The target is a cupin type-2 domain-containing protein from Actinomycetes.

Target sequence: MPIIRPHEAQQFAAHGSTFASYVSPRRGAKELCAWKLTVPAGQMGIAHRPSNEEVLLVLDGSLSVSLDGVVEEARAGAVIVVPAGSEVKVDGGATDSSAWVTTTPGLQATTVDGAVLSPPWAQ

Starting binder sequence: SEDEELLAAMKEYAEQLAKAARLAARKAKKKSGKKVKYNVTFTIVAKRYDDKGNLVTPYEIIVIVILN

In silico complex, binder last:
């Protein structure tokens, strides 16, 4: 059973944030997909609808989360559950923040305009 | 190879981002009823490290979309 160490994660930078991908289909995962999200203070996210249910565990700092129009702050230790098909936007808080994200393989994001994206950290 | 698959995934994402930007511009133009110039840049960076922590694969894709 492999242990995936931080330097072994595939590091992606996009949209002002970073995504350290530990577990993905391209790397042999069959049932789970996971990455560490890092969001600089004040960085605005992109509203989207995930194809798969997501769980975000806030590790450091805080995130401002809009879920189906309801905005709440999630501080370190909080878990955010995003149902598949819900509209979510994750924005950075007052300080740099990080979260562990888990979902199922092959997550796609649909933008508010209907475009489908396949984030490489989840493929 | 792992690097080829990573690059392919990054290229696909870049193409999807360009399509998303074009769609967003069309919707903005339709809603306003006027010609809207739309310039969008996306940067996608991917890095892979070896067992000793050395950077072995730095990919950077810059997507520039100019919309009228």
């Amino acid at each position: 059973m492999p242990i995936i160490r931080p330097h072994e994660a595939q590091q992606f930078a996009a949209h002002g944030s970073t995504f350290a991908s530990y577990v993905s289909p391209r790397r042999g995962a069959k049932e789970l997909c996971a990455w560490k999200l890092t969001v600089p203070a004040g960085q605005m996210g992109i509203a989207h609808r995930p194809s798969n249910e997501e769980v975000l565990l806030v590790l450091d700092g805080s995130l401002s989360v809009s879920l189906d129009g309801v905005v709440e702050e999630a501080r370190a230790g909080a878990v955010i559950v995003v149902p598949a098909g819900s509209e979510v936007k994750v924005d950075g808080g007052a300080t740099d923040s990080s979260a562990w994200v888990t979902t199922t393989p092959g997550l796609q994001a649909t933008t508010v305009d209907g475009a489908v994206l396949s984030p490489p950290w989840a493929q | 190879s792992e690097d080829e698959e990573l690059l392919a995934a990054m290229k696909e994402y870049a193409e999807q981002l360009a399509k998303a930007a074009r769609l967003a511009a069309r919707k903005a133009k339709k809603k306003s009823g006027k010609k809207v110039k739309y310039n969008v840049t996306f940067t996608i960076v991917a890095k892979r490290y070896d067992d000793k922590g050395n950077l072995v694969t730095p990919y950077e894709i810059i997507v520039i979309v100019i919309l009228n």

All structures and binding effects here are model predictions, so experiments might show something different.

## Mutant 1: D51N

Problem: May I ask whether D51N is bad news for the binder's grip on the target?

Solution: No, it is predicted to be neither good nor bad, and the starting design remains the running best. In a binder loop, D51 makes a backbone hydrogen bond with target H7 but lies near the like-charged target E8. Neutral asparagine removes that repulsion, yet loses the bond and only grazes H7. The two effects may cancel.

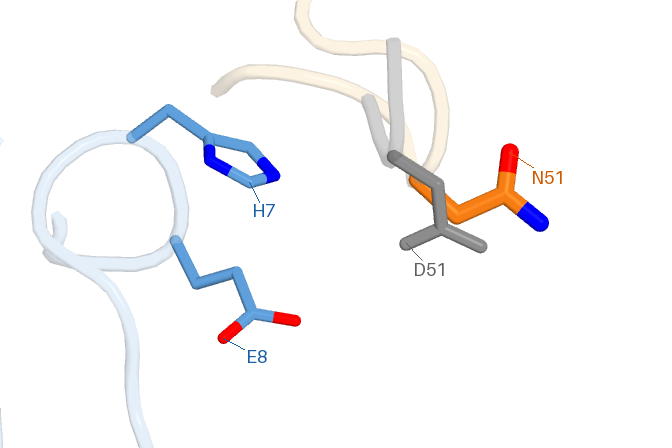
D51N beside target H7 and E8, with the old side chain in gray, the new one in orange and target residues in blue. Throughout, dashed lines are the polar contacts of just the one model drawn; only those that persist from model to model count as bonds in the text.

## Mutant 2: L6E and K47H

Problem: Would swapping the running best for the L6E, K47H mutant improve our hit against the target?

Solution: No, it is a predicted setback. On the binder's helix, E6 still rests against target F12, as leucine does. On its first strand, H47 keeps the backbone pairing with target Q11 and adds packing there, while binder D51 no longer sits near target E8. A carboxylate probably suits the F12 ring less well than leucine, though this pair cannot separate the substitutions.

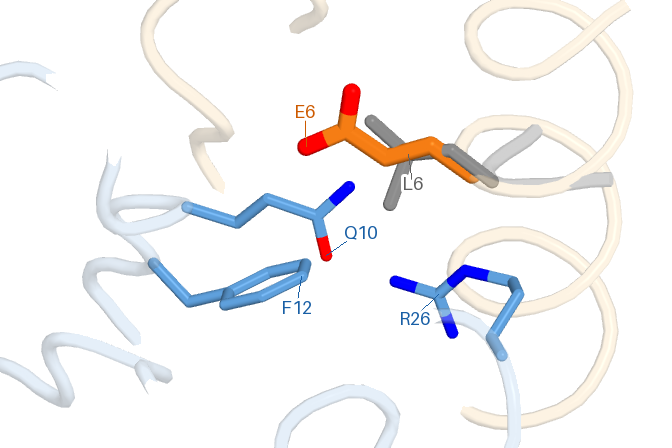
L6E with target Q10, F12 and R26.

## Mutant 3: F42H

Problem: Is the F42H mutant worth synthesizing if my goal is tighter binding?

Solution: Yes, likely worth it: predicted binding improves, and F42H joins the running best. This position on the binder's first strand only brushes target H15, before and after. A smaller, more polar ring may suit the edge of the interface, but the contacts do not explain the gain.

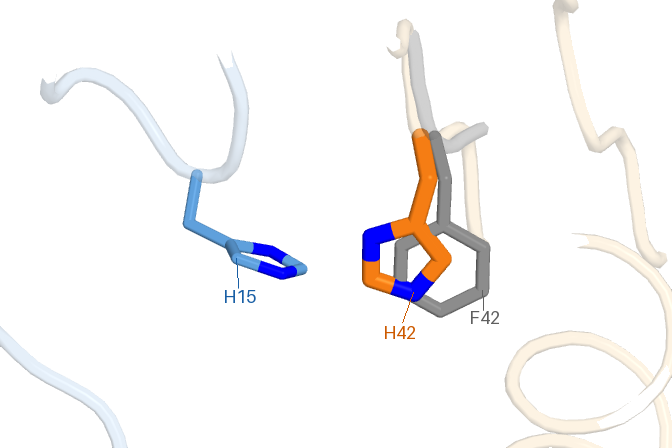
F42H next to target H15.

## Mutant 4: L6G

Problem: If you don't mind my asking, is L6G bad news for binding?

Solution: Yes, the prediction is bad news. In the running best, binder L6 lies against target Q10 and F12, whereas glycine leaves F12 and hardly reaches target Q10 and R26. Binder E2 gains a salt bridge to target R27, and binder A9 and M10 meet target P120, but these evidently fail to compensate. Glycine may also loosen the helix.

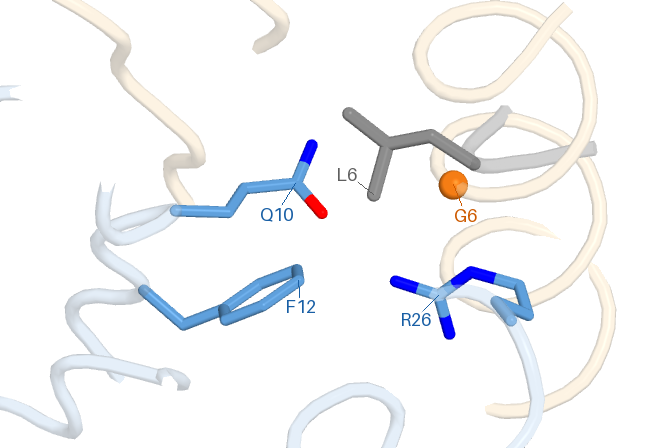
L6G with target Q10, F12 and R26.

## Mutant 5: E2Q and L23Q

Problem: Would replacing the running best with the E2Q, L23Q mutant improve our hit?

Solution: No, it is modelled as a lateral change, and neither helix substitution is kept. Binder position 2 trades faint contact with target Q10 and R27 for faint contact with target R26. Binder Q23 retains leucine's packing against target A115 but not D113, while binder I44 settles against target A14. These small shifts may balance.

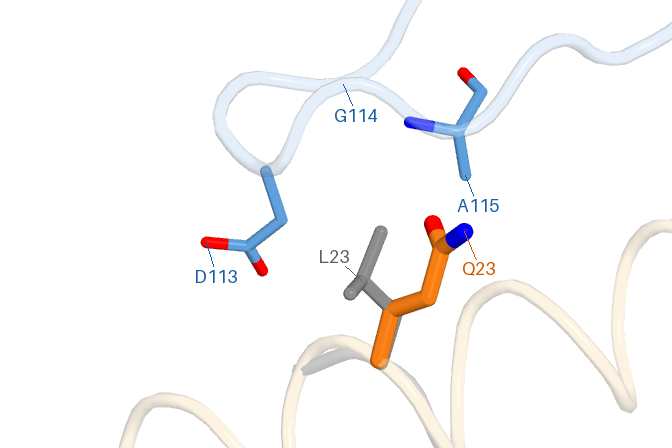
L23Q alongside target D113, G114 and A115.

## Mutant 6: L6E

Problem: Is L6E, without a change at position 47, worth synthesizing for tighter binding?

Solution: No, it is predicted to bind far worse. Binder E6 still lies against target Q10 and adds a hydrogen bond to it, but gives up leucine's contact with target F12. The new polar bond seems a poor exchange for nonpolar packing against an aromatic ring.

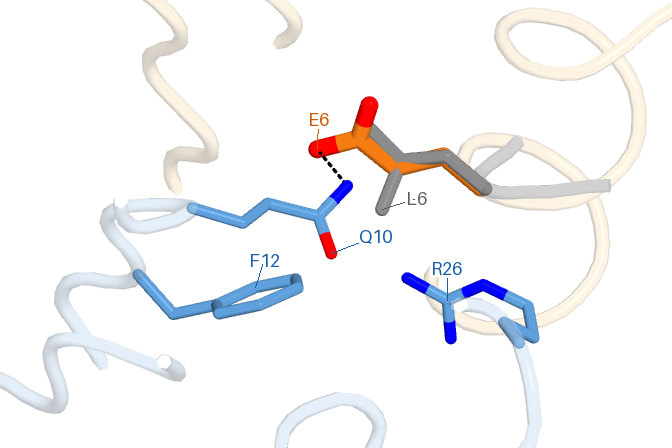
L6E near target Q10, F12 and R26.

## Mutant 7: A9Y and Y13S

Problem: May I ask whether A9Y together with Y13S is bad news for binding?

Solution: Yes, it is predicted to be very bad news. On the binder's helix, A9 only skims target R26 and P120, but Y13 hydrogen-bonds to target H15 and nestles among target H15, L117, S118, P119, P120 and W121. The mutant cannot be placed reliably, so its contacts are unknown. Serine would leave that pocket largely empty, although added bulk at position 9 could also matter.

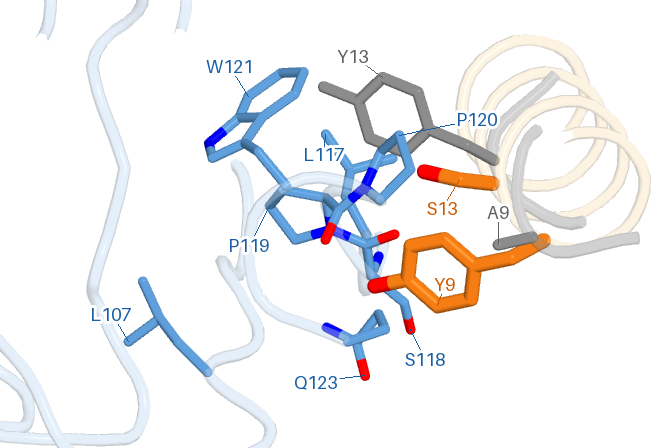
Y13S and A9Y laid onto the earlier design's pose, with target L107, L117, S118, P119, P120, W121 and Q123.

## Mutant 8: A24L and H42Q

Problem: Would swapping the running best for the A24L, H42Q mutant improve our hit?

Solution: No, it is a large computed setback. Binder helix position 24 stays at the fringe of target D113, and on the strand Q42 actually gains a hydrogen bond to target H15. These contacts do not account for the loss, and neither substitution can be blamed alone.

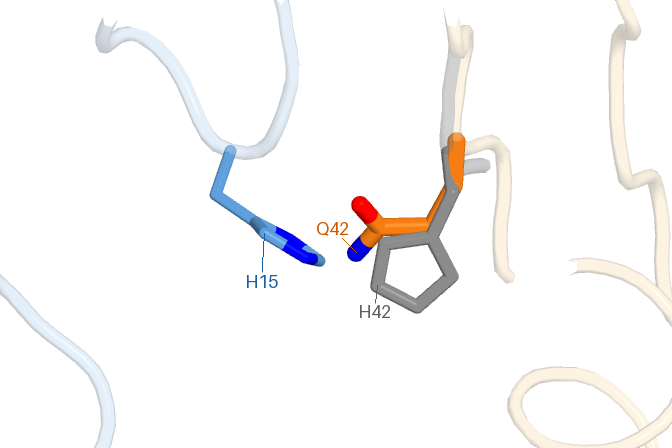
H42Q beside target H15.

## Mutant 9: Y13L and L23M

Problem: If I want tighter binding, is the Y13L, L23M mutant worth making?

Solution: No, it is expected to bind far worse. No dependable bound arrangement emerges to compare with binder Y13 in its pocket and binder L23 against target D113 and A115. Leucine lacks tyrosine's broad ring and the hydroxyl that can bond to target H15. That makes Y13L the likelier cause, though L23M is not tested separately.

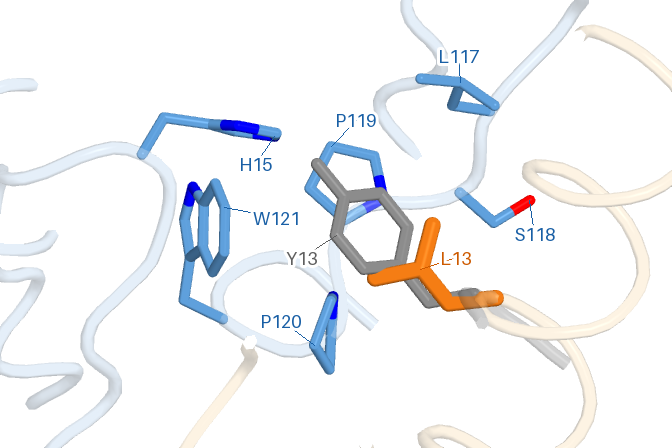
Y13L among target H15, L117, S118, P119, P120 and W121.

## Mutant 10: I44W

Problem: I would like to ask whether I44W is bad news for binding.

Solution: Yes, very bad news, according to the prediction. On the binder's first strand, either residue makes only glancing contact with target A13. However, nearby binder A46 loses its packing against target F12, while binder M10 gains contact with target P120. The bulky indole may shift how the strand sits on the target.

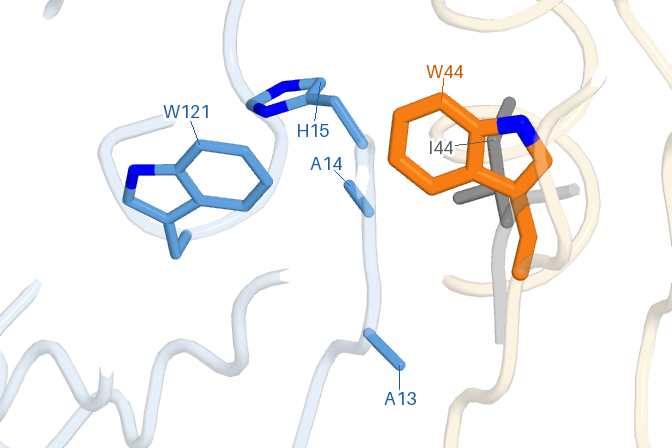
I44W with target A13, A14, H15 and W121.

## Mutant 11: L6W and R48H

Problem: Would trading the running best for the L6W, R48H mutant improve our hit?

Solution: No, the model predicts a setback. Binder W6 keeps leucine's contacts with target Q10 and F12, hydrogen-bonds to Q10 and extends to target R26 and R27. On the strand, binder H48 leans on target E8, whereas R48 only grazes Q10. The added contacts do not explain the decline; tryptophan may be too large, or losing arginine may be costly.

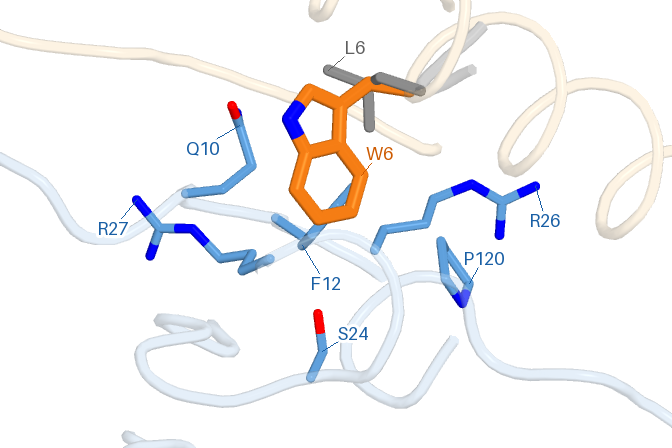
L6W amid target Q10, F12, S24, R26, R27 and P120.

## Mutant 12: L6V

Problem: Is the L6V mutant worth synthesizing if my goal is tighter binding?

Solution: Yes, it is predicted to bind better, and L6V joins F42H in the running best. Valine preserves the packing against target Q10 and F12 and adds target R26. Binder E2 also forms a salt bridge with target R27, and binder A9 meets target P120. Those two gains appear with glycine too, so valine's advantage may lie in letting the helix settle while still covering F12.

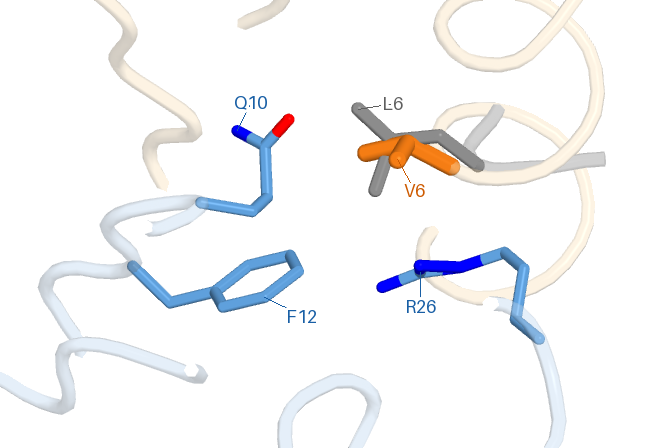
L6V with target Q10, F12 and R26.

## Mutant 13: R48Y

Problem: Could you tell me whether R48Y is bad news for binding?

Solution: Yes, predicted binding falls sharply. Tyrosine presses against target Q10, which arginine scarcely reaches. Binder E2 gains a hydrogen bond to Q10, but binder V6 loses its packing there and binder K47 loses its backbone hydrogen bond to the same residue. The ring may disrupt a better arrangement around Q10.

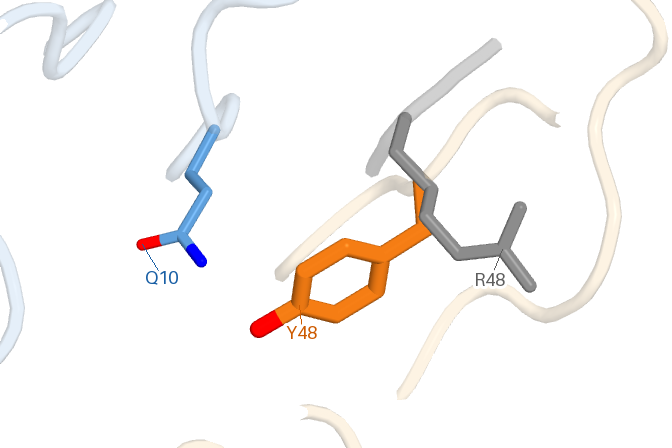
R48Y next to target Q10.

## Mutant 14: Y13Q

Problem: Would swapping the running best for the Y13Q mutant improve our hit?

Solution: No, it is a major predicted setback. The binder can no longer be positioned with confidence. Glutamine can form hydrogen bonds, but it lacks the flat ring that binder Y13 lays against target H15 and the target loop from L117 to W121. This single substitution supports what mutants 7 and 9 suggest: the tyrosine is probably an anchor.

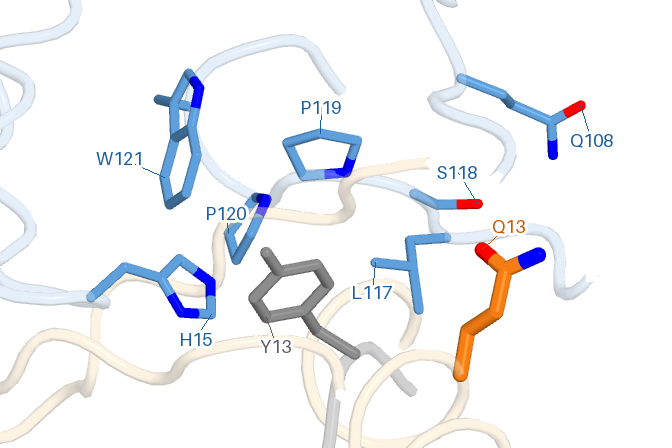
Y13Q laid onto the earlier design's pose, with target H15, Q108, L117, S118, P119, P120 and W121.

## Mutant 15: Y49F

Problem: For tighter binding, is the Y49F mutant worth making?

Solution: Probably not; computed binding looks unchanged, so tyrosine stays. Removing the hydroxyl from this residue on the binder's first strand reduces its packing against target H7 to a light touch. That contact seems to contribute little.

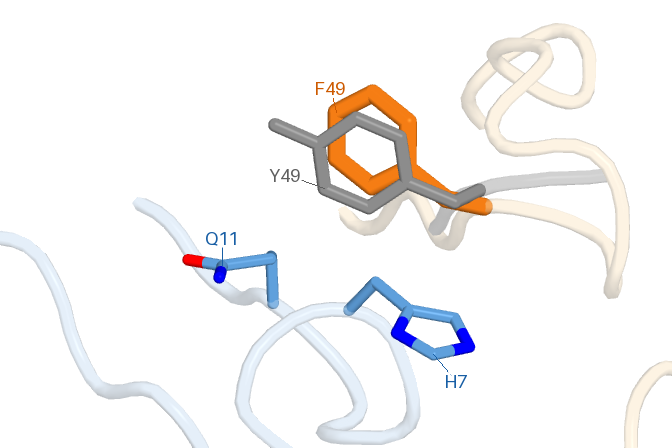
Y49F near target H7 and Q11.

## Mutant 16: E2H and Q16I

Problem: May I ask whether E2H combined with Q16I is bad news for binding?

Solution: Yes, the modelled news is very bad. In the running best's helix, E2 forms a salt bridge with target R27, while Q16 lies against target L117 and S118 and hydrogen-bonds to both the backbone and side chain of S118. The mutant's placement is too uncertain to give contacts. Isoleucine's side chain cannot make those bonds and histidine lacks the negative charge, so either substitution could contribute.

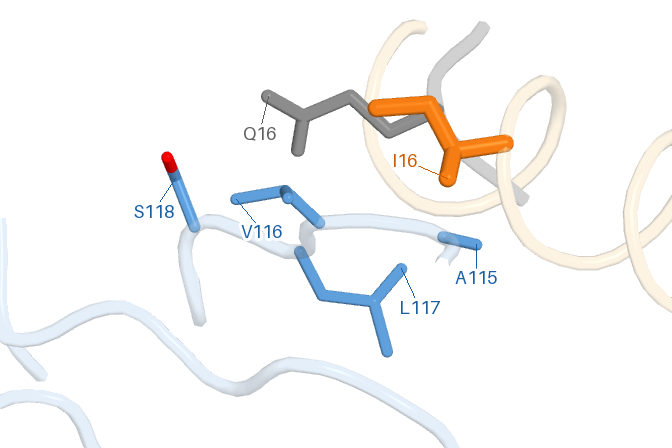
Q16I alongside target A115, V116, L117 and S118.

## Mutant 17: I66T

Problem: Would replacing the running best with the I66T mutant improve our hit?

Solution: No, it is a lateral change in the prediction, and isoleucine stays. Position 66 is on the binder's second strand, and neither residue makes lasting contact with the target, which fits the lack of effect.

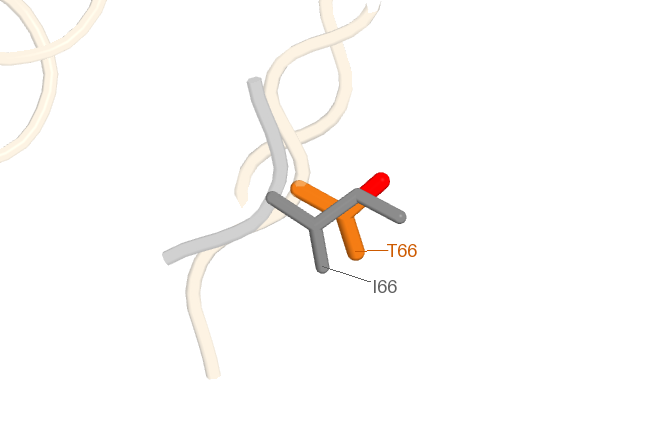
I66T, with no target residue close enough to be drawn.

## Mutant 18: P58R and Y59H

Problem: Is the P58R, Y59H mutant worth synthesizing if I want tighter binding?

Solution: Yes, likely worth it: modelled binding improves, and both substitutions enter the running best. Both sit on the binder's second strand and have no persistent target contact before or after, although binder Y49 now rests against target Q11. The benefit is probably indirect. Replacing proline might make the strand more regular, but neither substitution can be credited alone.

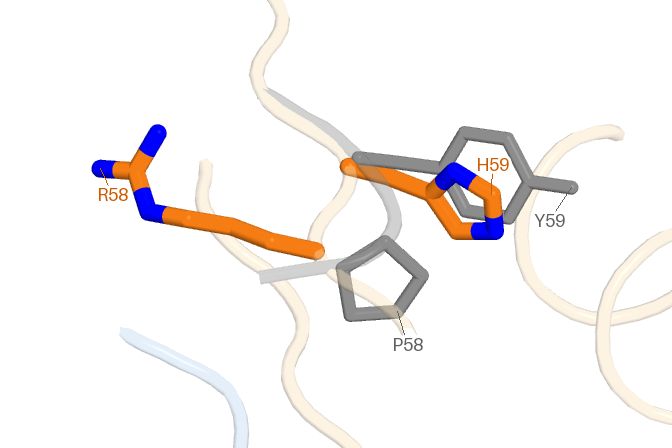
P58R and Y59H, with no target residue near enough to be drawn.

## Mutant 19: A9D

Problem: If you don't mind my asking, is A9D bad news for binding?

Solution: No, it is predicted to be neither good nor bad, so alanine stays. On the binder's helix, D9 keeps the contact with target P120, adds target Q123 and forms a salt bridge with target R26. Binder E2 and M10 also gain packing against R26 and P120, respectively. The cost of stripping water from aspartate, or its weak helix preference, may offset these gains.

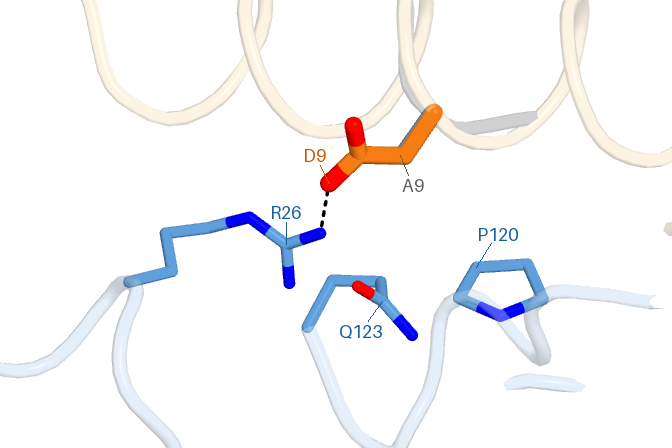
A9D with target R26, P120 and Q123.

## The overall best

The best design is mutant 18, which carries L6V, F42H, P58R and Y59H. It is predicted to bind far better than the start, and its interface is modelled with confidence.

Final binder sequence: SEDEEVLAAMKEYAEQLAKAARLAARKAKKKSGKKVKYNVTHTIVAKRYDDKGNLVTRHEIIVIVILN

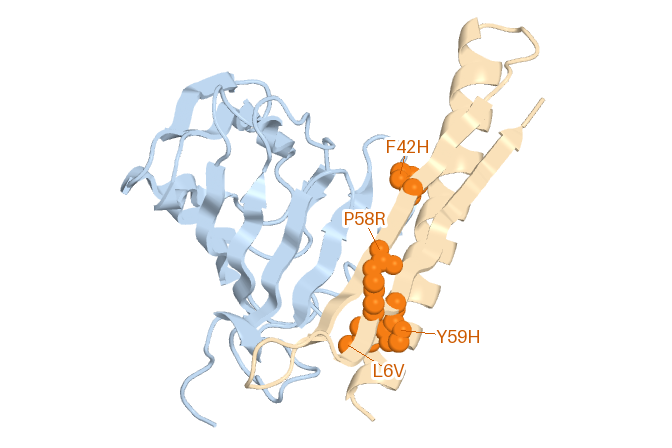
The whole final complex, with the target in pale blue, the binder in pale orange and the side chains that differ from the start as orange spheres.

## What this target wants from a binder

Along the binder's helix, the predictions favor tyrosine at position 13, bonded to target H15 and lying against the target loop from L117 to W121. Position 6 does best with a compact nonpolar side chain, valine, against target F12. The best design also keeps Q16 for hydrogen bonds to target S118, nonpolar L17 and L23 against target L117 and A115 respectively, K27 at target D113 and acidic E2 opposite target R27, though none of these is tested alone.

On the binder's first strand, V45 and K47 pair through the backbone with target A13 and Q11, and the small A46 fits against target F12. Around this core, the predictions favor binder H42, I44 and R48, and the R58 and H59 pair, despite their having little or no direct target contact.

The predictions argue against replacing binder Y13, putting glycine or glutamate at position 6, or introducing tryptophan at 44 or tyrosine at 48. They favor preserving the tyrosine pocket and the contacts around target Q10 and F12 over simply adding bulk or polar bonds.